Shikimate kinase from Vagococcus, the target here, catalyzes an ATP-dependent step on the pathway to aromatic amino acids. The site studied lies mostly on helices, and it posed a mixed chemical problem. Oily side chains (Y55, L59, I62, V63, I65) sit among many charged ones, with E39, E58 and E88 supplying negative charge and K51, K66 and K85 positive. A binder has to bury enough greasy surface to hold on, while matching charges closely enough that none is left facing its like. The binder was a nanobody, a single antibody domain that makes much of its contact through three loops, CDR1 to CDR3. All poses and binding outcomes below were generated by a structure prediction model; nothing was measured in a laboratory. Numbering is sequential along each chain, not an antibody scheme.

Target sequence: MKQLTLIGFMGSGKSTTGQMLSKELGIPLLELDQMIEEETKMSIPDIFDLKGEAYFRELEHIVLIKSLNSRGVIATGGGILTNSKNVEQLKSTRNVIYLKGKDSTLIERIKNDSVNKRPLADTSTELEITKRLENRVNQYEEVADIIIEIENKSISEITLEIMNQLEEMKE

Starting nanobody sequence: QVQLQESGGGLVQAGGSLRLSCAASGNTSSIDWMGWYRQAPGKEREFVAGIEGSKTYYADSVKGRFTISRDNAKNTVYLQMNSLKPEDTAVYYCAAVTKGLDNLYWGQGTQVTVSS

A model of the two together, with the target as the first chain:
């Protein structure tokens, strides 16, 4: 196995699943956001603040291109499909895996990861998250070779399902 | 700080070849990544090929037909385009990124037109 790429909305478990796949397949984990931060020596929020989102999306694209030429499990950021150059690249890439969750599950995980831990004050915030997810689902499904429903599955079960489906897709 | 100038575009029949050049000038010692991108009318800019050190990168649609290379003495990157198809018709842009991903530069573009 040379490489595989995990895509999915925030809260879908890309990093955790990627860690287990890396261990099971004996190939490196390539966390794109972490790689950008290490090379620039800036946090992603600082890149957004000082250089802008458009600039970050070009860095993300370059790091994705380089990672696709390496052995590894690529864990992408939640916004990887924002840049259309990445959409086009991933459409032509093998072993793209979409970790698909229900809206309610992803919203709950997003809320539990909040630093402030304030409850959502109204439904408009959840509605905004749901709209963003639904707008993204078509793109995820368009680029993915494998779609994994994550609901009610452990990371071990998700990892095994991925490995089984990759074996079935052998070319 | 860095200026990029593309050349070598033109009109060619399907099945033909062209070679694009991108000359970098200014503070070129900091350049790490150089790449070619293209934009067809009504479409967004897409990746074609890239080079960093001795490593080369290609979009699947051009792999086996296009070759990127670099002449460090001239600070110039080349794109050899063989077996051209009408869908290769686009404005081709050169891009460069400096070490540490600090700066990104674009050229002005050169038109490639492939007639059927």
């Amino acid at each position: 196995m040379k490489q595989l790429t995990l895509i999915g909305f925030m809260g879908s478990g890309k990093s955790t699943t990627g860690q287990m796949l890396s261990k099971e397949l004996g190939i490196p984990l390539l966390e794109l956001d972490q790689m950008i931060e290490e090379e620039t020596k800036m946090s992603i929020p600082d890149i957004f603040d000082l250089k802008g989102e458009a600039y970050f999306r070009e860095l993300e694209h370059i790091v994705l291109i380089k990672s696709l030429n390496s052995r590894g499990v690529i864990a992408t950021g939640g916004g990887i499909l924002t840049n259309s150059k990445n959409v086009e690249q991933l459409k032509s890439t093998r072993n793209v895996i979409y970790l698909k969750g229900k809206d309610s599950t992803l919203i709950e995980r997003i809320k539990n990861d909040s630093v402030n831990k304030r409850p959502l004050a109204d439904t408009s915030t959840e509605l905004e998250i749901t709209k963003r997810l639904e707008n993204r689902v078509n793109q995820y499904e368009e680029v993915a070779d494998i779609i994994i429903e994550i609901e009610n599955k452990s990371i071990s079960e998700i990892t095994l399902e991925i490995m089984n489906q990759l074996e079935e897709m052998k070319e | 700080q860095v200026q990029l100038q593309e050349s070598g575009g033109g009109l060619v029949q399907a099945g033909g070849s062209l070679r694009l050049s991108c000359a970098a000038s200014g503070n070129t010692s900091s350049i790490d990544w150089m790449g070619w991108y293209r934009q067809a009318p009504g479409k967004e800019r897409e990746f074609v090929a890239g080079i960093e050190g001795s490593k080369t990168y290609y979009a699947d649609s051009v792999k086996g037909r296009f070759t990127i290379s670099r002449d460090n003495a001239k600070n110039t990157v080349y794109l050899q385009m063989n077996s051209l198809k009408p869908e290769d018709t686009a404005v081709y842009y050169c891009a460069a990124v400096t070490k540490g991903l600090d700066n990104l530069y674009w050229g002005q573009g050169t038109q490639v037109t492939v007639s059927s």

In the starting pose, CDR3 covered the E39, Y55 and L59 side of the site, with L101 in the middle of it. In CDR2, E52 paired with the target's K66, and Y57 lay over I65, K66 and N69. W33 in CDR1 rested on I62, I65 and K66. From the framework, Y37 and F47 met H61, and E44 hydrogen-bonded to S84. This design was the first incumbent.

Round 1 tested L101S, in CDR3. The mutant was predicted to bind far more weakly than the incumbent, which stayed in place. L101 had packed against the target's E39, T40 and L59, while its backbone hydrogen-bonded to Y55. With serine there, the model could not settle on a binding pose, so there were no new contacts to read. The likely reason is that serine is too small and polar to replace leucine's greasy contact.

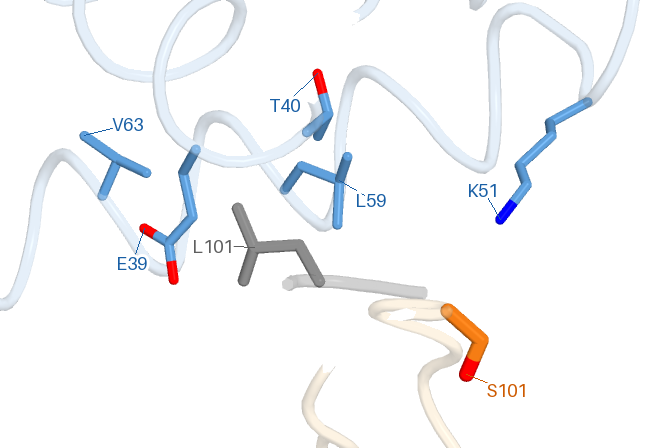
L101S in close-up, laid onto the earlier design's pose, with the old side chain gray, the new one orange, and target residues E39, T40, K51, L59 and V63 blue. Each close-up shows one of several predicted models, with close polar atoms joined by dashes; the text follows the consensus of the predictions, so the two can differ.

Round 2 combined L101S with D102S, its neighbor in CDR3. Taken together, the pair might well bind far less tightly than the incumbent, according to the prediction, and neither was kept. D102 had used its backbone to hydrogen-bond to the target's K51 and Y55. Again no dependable pose emerged. L101S had already failed alone, so this round could not show what D102S contributed.

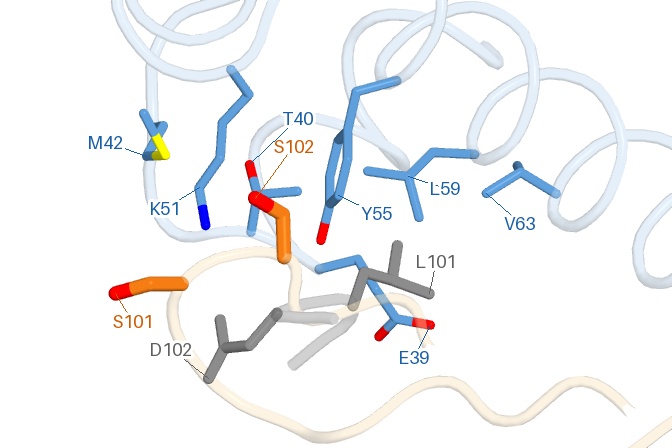
L101S and D102S in close-up, with target residues including E39, K51, Y55 and L59.

Round 3 paired Y58N, at the end of CDR2, with G100W, in CDR3. The model scored the double mutant as a large loss in affinity, and the incumbent stood. Neither original residue had done much: Y58 grazed the target's Q89, and G100 made only light contact with E39 and T40. The variant gave no trustworthy pose. A bulky tryptophan in place of glycine may have crowded the loop, but the two mutations were never separated.

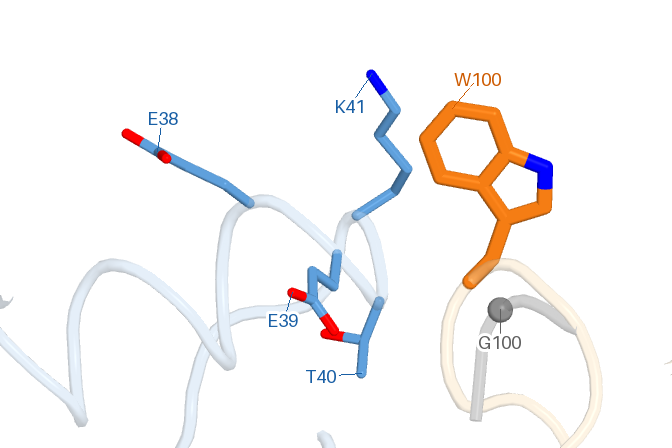
G100W in close-up, with target residues E38, E39, T40 and K41.

Round 4 combined Y57P in CDR2 with L101E in CDR3. For this variant, the predicted affinity declined, and the incumbent was retained. Y57 had packed on the target's I65, K66 and N69; L101 had its contacts with E39, T40 and L59. The model now docked the binder differently. P57 had only a slight contact with E126, while E101 formed a salt bridge with R57, packed on R57 and G79, sat near the like-charged E53, and hydrogen-bonded through its backbone to R136. One inference is that a negative side chain suited the old spot beside E39 poorly, though the blame could not be divided between the two changes.

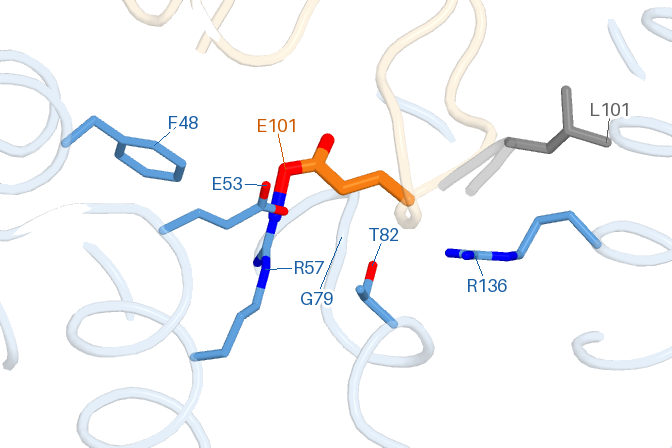
L101E in close-up, the old binder laid onto the new pose, with target residues including E53, R57, G79 and R136.

Round 5 tested E52D in CDR2 together with D102P in CDR3. This binder was predicted to bind much more weakly than the incumbent, and both mutations were dropped. E52 had packed on the target's K66 and formed a salt bridge with it, while D102 had offered backbone hydrogen bonds to K51 and Y55. No reliable pose came back. Aspartate keeps the charge but is shorter, and proline lacks the backbone N-H of other residues. Either could plausibly have hurt, and the round could not say which did.

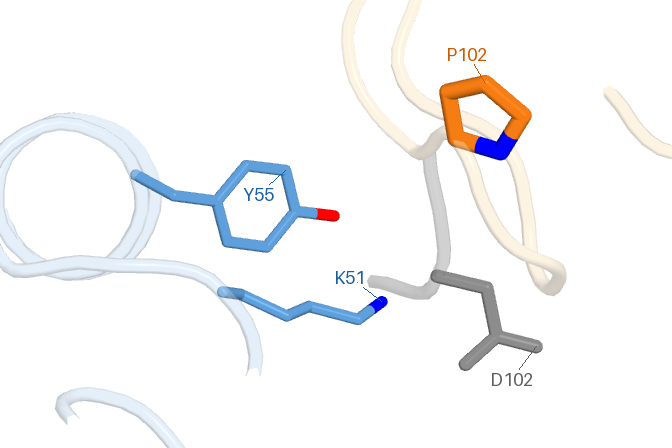
D102P in close-up, laid onto the earlier design's pose, with target residues K51 and Y55.

Round 6 tested L104S, at the far end of CDR3. Taken alone, it might well bind far less tightly than the incumbent, the model indicated, so L104 stayed. That leucine had packed against the target's E58, probably through the carbon part of the glutamate side chain. With serine, the predicted placement was too uncertain to interpret. The loss of nonpolar bulk is the simplest explanation, although one modest contact hardly accounts for so large a drop.

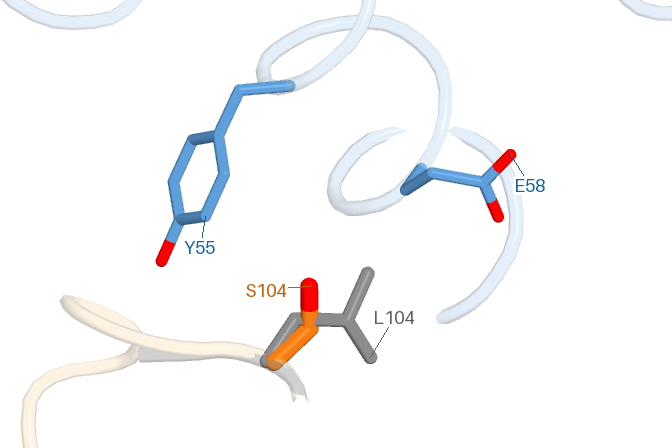
L104S in close-up, laid onto the earlier design's pose, with target residues Y55 and E58.

Round 7 returned to CDR2 with Y57S alone. Scored against the target, it gave a predicted loss in affinity, and the tyrosine was kept. Y57 had covered I65, K66 and N69; S57 made only slight contact with I65 and N69. Some contacts appeared elsewhere: the binder's D32 formed a salt bridge with the target's K66, and L101 packed on V63. W33, however, lost its packing on I65. The gains apparently did not make up for the missing aromatic surface.

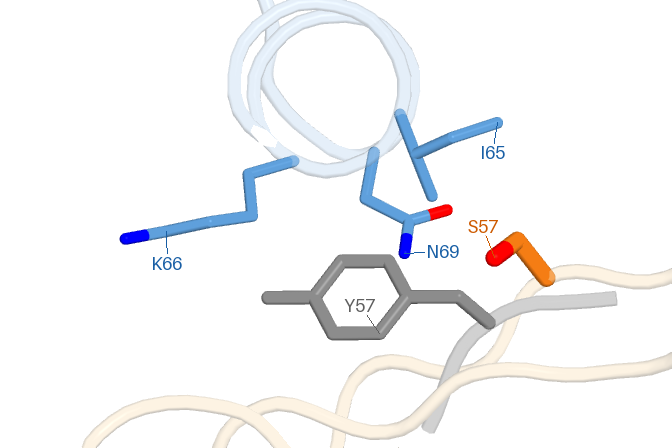
Y57S in close-up, with target residues I65, K66 and N69.

Round 8 combined T56S in CDR2 with G100K in CDR3. The predicted affinity of this variant declined sharply, and the incumbent was unchanged. T56 had hydrogen-bonded to N69 through its backbone, and G100 had lightly touched E39 and T40. A lysine near E39 looks reasonable on charge alone, yet the model found no convincing pose. The old contacts do not explain so large a loss, and the two mutations remained entangled.

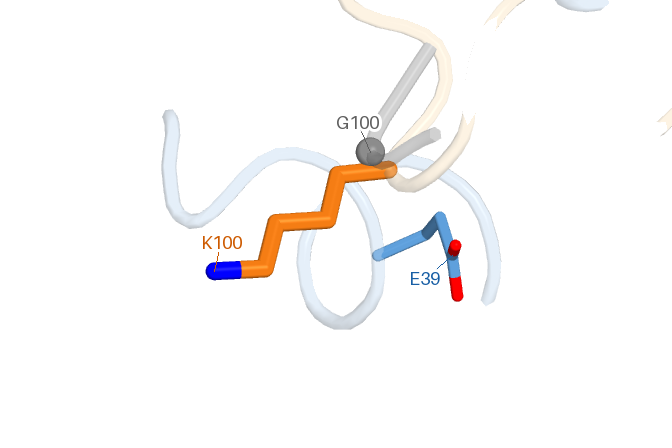
G100K in close-up, with target residue E39.

Round 9 tested L101T. This binder, too, was predicted to bind far more weakly than the incumbent, and leucine stayed. The contacts at stake were those on E39, T40 and L59, plus the backbone hydrogen bond to Y55. Threonine restores a little of the bulk that serine lacks, but it is still smaller and more polar than leucine. The model again failed to place the binder with confidence, which suggests that partial bulk was not enough here.

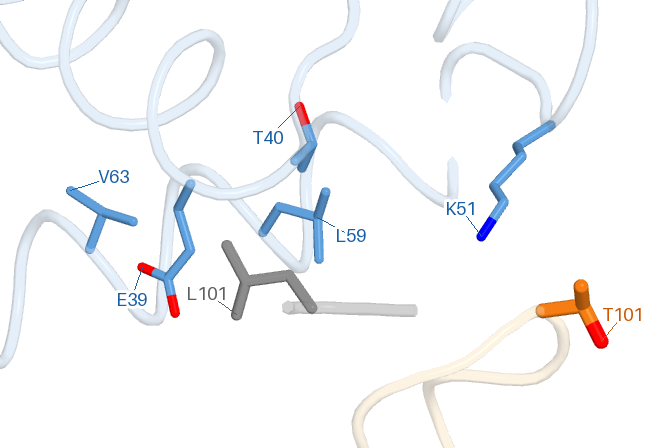
L101T in close-up, laid onto the earlier design's pose, with target residues including E39, T40 and L59.

Round 10 tested Y57V. Taken alone, this variant might well bind far less tightly than the incumbent, by the model's estimate, and Y57 was kept. Valine is greasy, so it tested whether any nonpolar side chain would do over I65, K66 and N69. No stable pose was predicted. Valine is smaller than tyrosine and has no ring, so breadth or aromatic character may matter at this position, not greasiness alone.

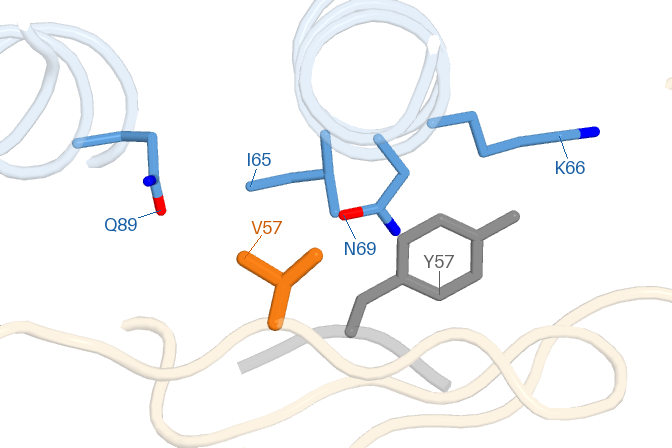
Y57V in close-up, with target residues I65, K66, N69 and Q89.

Round 11 tested N103S, in CDR3. Scored against the target, it gave a predicted gain in affinity, and N103S became part of the incumbent. N103 had hydrogen-bonded to Y55 through its backbone, and S103 did the same, so that contact survived the change of side chain. Next to it, D102 now formed a salt bridge with the target's K51. That pairing of opposite charges may account for the gain, although it arose at a neighboring residue and not at the mutated one.

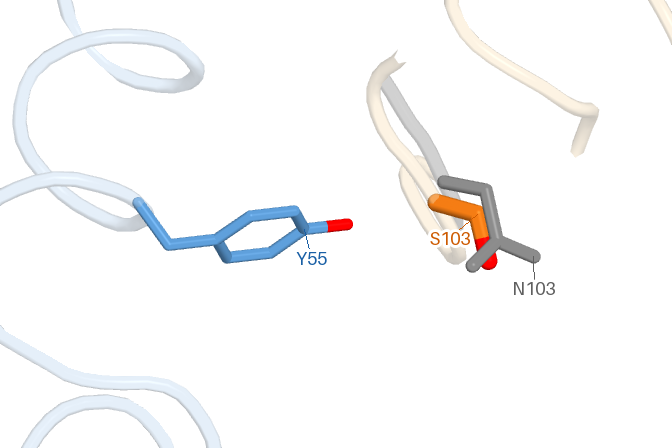
N103S in close-up, with target residue Y55.

Round 12, built on the new incumbent, combined E52L in CDR2 with D102S in CDR3. For this variant, the predicted affinity fell steeply, and neither mutation was kept. E52 had its salt bridge with K66, and D102 had the new one with K51 as well as its backbone hydrogen bonds to K51 and Y55. Leucine and serine can form neither salt bridge. The pose could not be resolved, and losing two charge pairs at once is a reasonable suspect, but not a proven one.

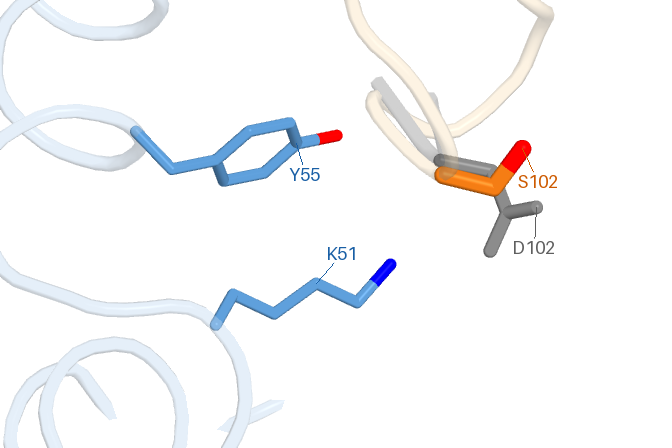
D102S in close-up, laid onto the earlier design's pose, with target residues K51 and Y55.

Round 13 changed two CDR3 residues together, V97W and D102A. This binder was predicted to bind more strongly than the incumbent, and both mutations were carried forward. V97 had touched only I62; W97 spread over Y55, E58, L59 and I62. A102 lost the salt bridge to K51 but kept its backbone hydrogen bonds to K51 and Y55. L101 also gained contact with I62, while W33 let go of I65 and K66, and F47 of H61. The broad new aromatic contact probably outweighed these losses, though the two mutations were not tested apart.

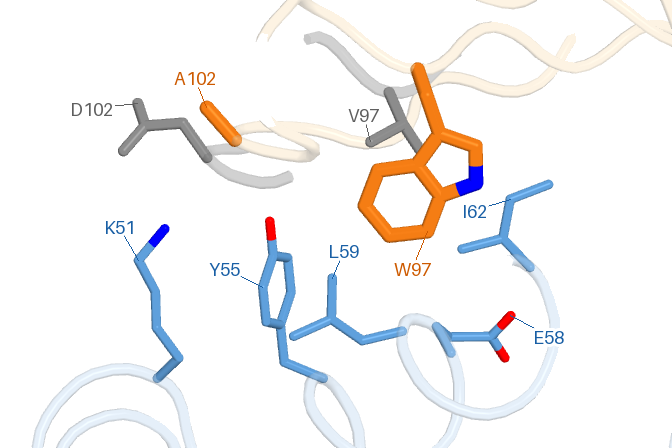
V97W and D102A in close-up, with target residues K51, Y55, E58, L59 and I62.

Round 14 tested L101F on this new background. Taken alone, it might well bind less tightly than the incumbent, the model suggested, and leucine was retained. F101 kept all the contacts that L101 now had: packing on E39, L59 and I62, and the backbone hydrogen bond to Y55. What disappeared was next door, where A102 lost its backbone hydrogen bonds to K51 and Y55. E44 gained packing on E88. The larger ring may have disturbed the neighboring loop, so here the cost seemed to come from size, not polarity.

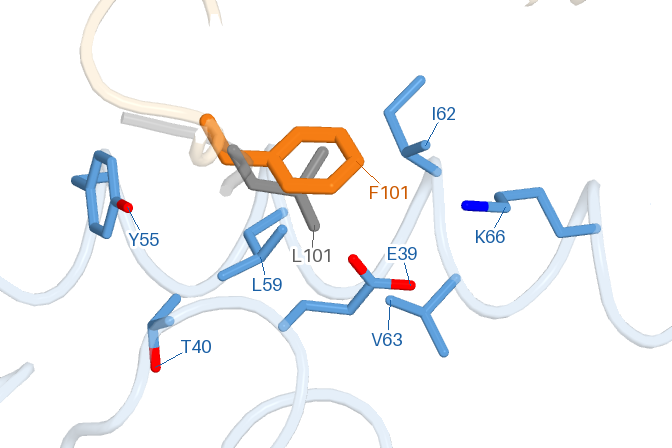
L101F in close-up, with target residues including E39, Y55, L59 and I62.

Round 15 tested E52L by itself. Scored against the target, it gave a large predicted loss in affinity, and E52 stayed. The glutamate had a mixed position, in a salt bridge with K66 but close to the like-charged E39. Removing its charge could have relieved the one while sacrificing the other. No confident placement resulted, which suggests that the pairing with K66 was worth more than the repulsion cost.

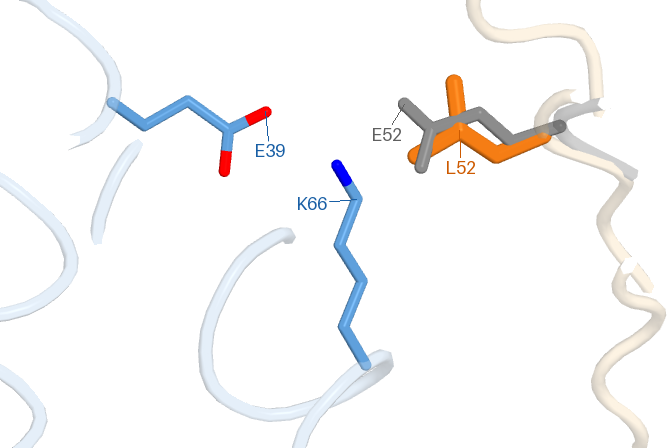
E52L in close-up, laid onto the earlier design's pose, with target residues E39 and K66.

Round 16 combined L101R and S103I, both in CDR3. For this pair, the predicted affinity dropped heavily, and the incumbent held. R101 kept only a faint contact with Y55, in place of leucine's packing on E39, L59 and I62. I103 had no lasting contact, where S103 had lightly touched Y55. The whole binder shifted: W97 lost its packing on Y55, and A102 lost its backbone hydrogen bonds, though it now packed on Y55. Arginine's charge near E39 evidently did not make up for the lost greasy contact, but S103I may have added to the damage.

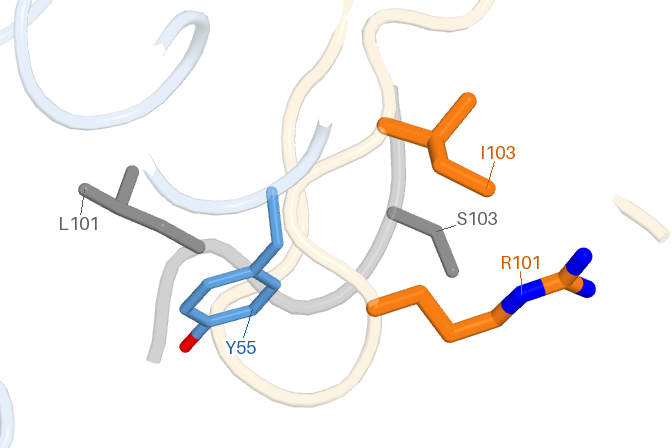
L101R and S103I in close-up, the old binder laid onto the new pose, with target residue Y55.

Round 17 combined W33F in CDR1 with Y57W in CDR2. This binder was predicted to bind more strongly than the incumbent, and both mutations were kept. F33 held the same packing on I62 that W33 had. W57 packed on I65 and K66, and its side chain hydrogen-bonded to the backbone of K66, whereas Y57 had packed on K66 and N69. E46 now sat near the like-charged E88, a possible cost. The wider aromatic at 57 is the likelier source of the gain, but the pair was not split.

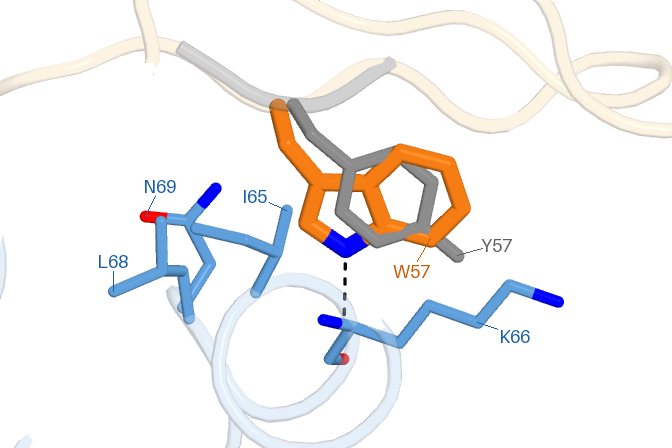
Y57W in close-up, with target residues I65, K66, L68 and N69.

Round 18 tested L104F, in CDR3. Taken alone, it might well bind less tightly than the incumbent, the model estimated, and L104 was kept. L104 had packed on E58, but F104 only brushed it, despite being larger. E52 was also now listed close to E39, a like charge. Phenylalanine's bulk apparently did not fit as well here as leucine's.

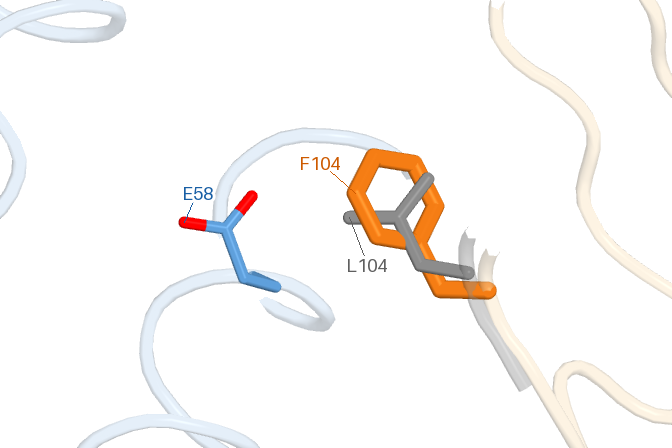
L104F in close-up, with target residue E58.

The overall best was therefore the incumbent from round 17, carrying W33F, Y57W, V97W, D102A and N103S. It was predicted to bind far more strongly than the starting nanobody, with a confidently modelled interface.

Final nanobody sequence: QVQLQESGGGLVQAGGSLRLSCAASGNTSSIDFMGWYRQAPGKEREFVAGIEGSKTWYADSVKGRFTISRDNAKNTVYLQMNSLKPEDTAVYYCAAWTKGLASLYWGQGTQVTVSS

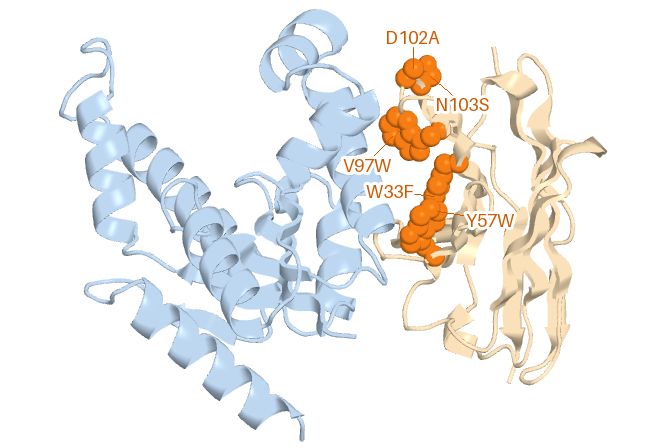
The whole final complex, target pale blue and binder pale orange, with the side chains that differ from the start shown as orange spheres.

Taken together, the predictions favor a binder that lays broad, greasy side chains over this site and keeps one well-placed negative charge. Position 101 wants leucine: serine and threonine failed alone, phenylalanine was worse despite keeping its contacts, and glutamate and arginine failed in combinations. Position 104 also favors leucine, since both the smaller serine and the larger phenylalanine lost ground. Position 57 wants a broad aromatic. Serine and valine were worse alone, and tryptophan appeared in an improved pair. Tryptophan at 97 is favored for its reach across Y55, E58, L59 and I62, with the caution that it arrived together with D102A. Phenylalanine at 33 is compatible with packing on I62, but its own effect is unknown.

E52 should keep its charge opposite K66, since leucine failed there even alone; aspartate was tried only alongside D102P. At 102, the backbone contact with K51 seems more useful to preserve than the aspartate side chain, as alanine was accepted in a winning pair, while serine and proline were seen only in losing ones. Serine at 103 is favored on its own evidence. What to avoid is shrinking or charging the leucine at 101, trimming the aromatic at 57, and removing the charge at 52. Changes at 56, 58 and 100 came only in losing pairs, so caution is sensible there, but no single culprit can be named.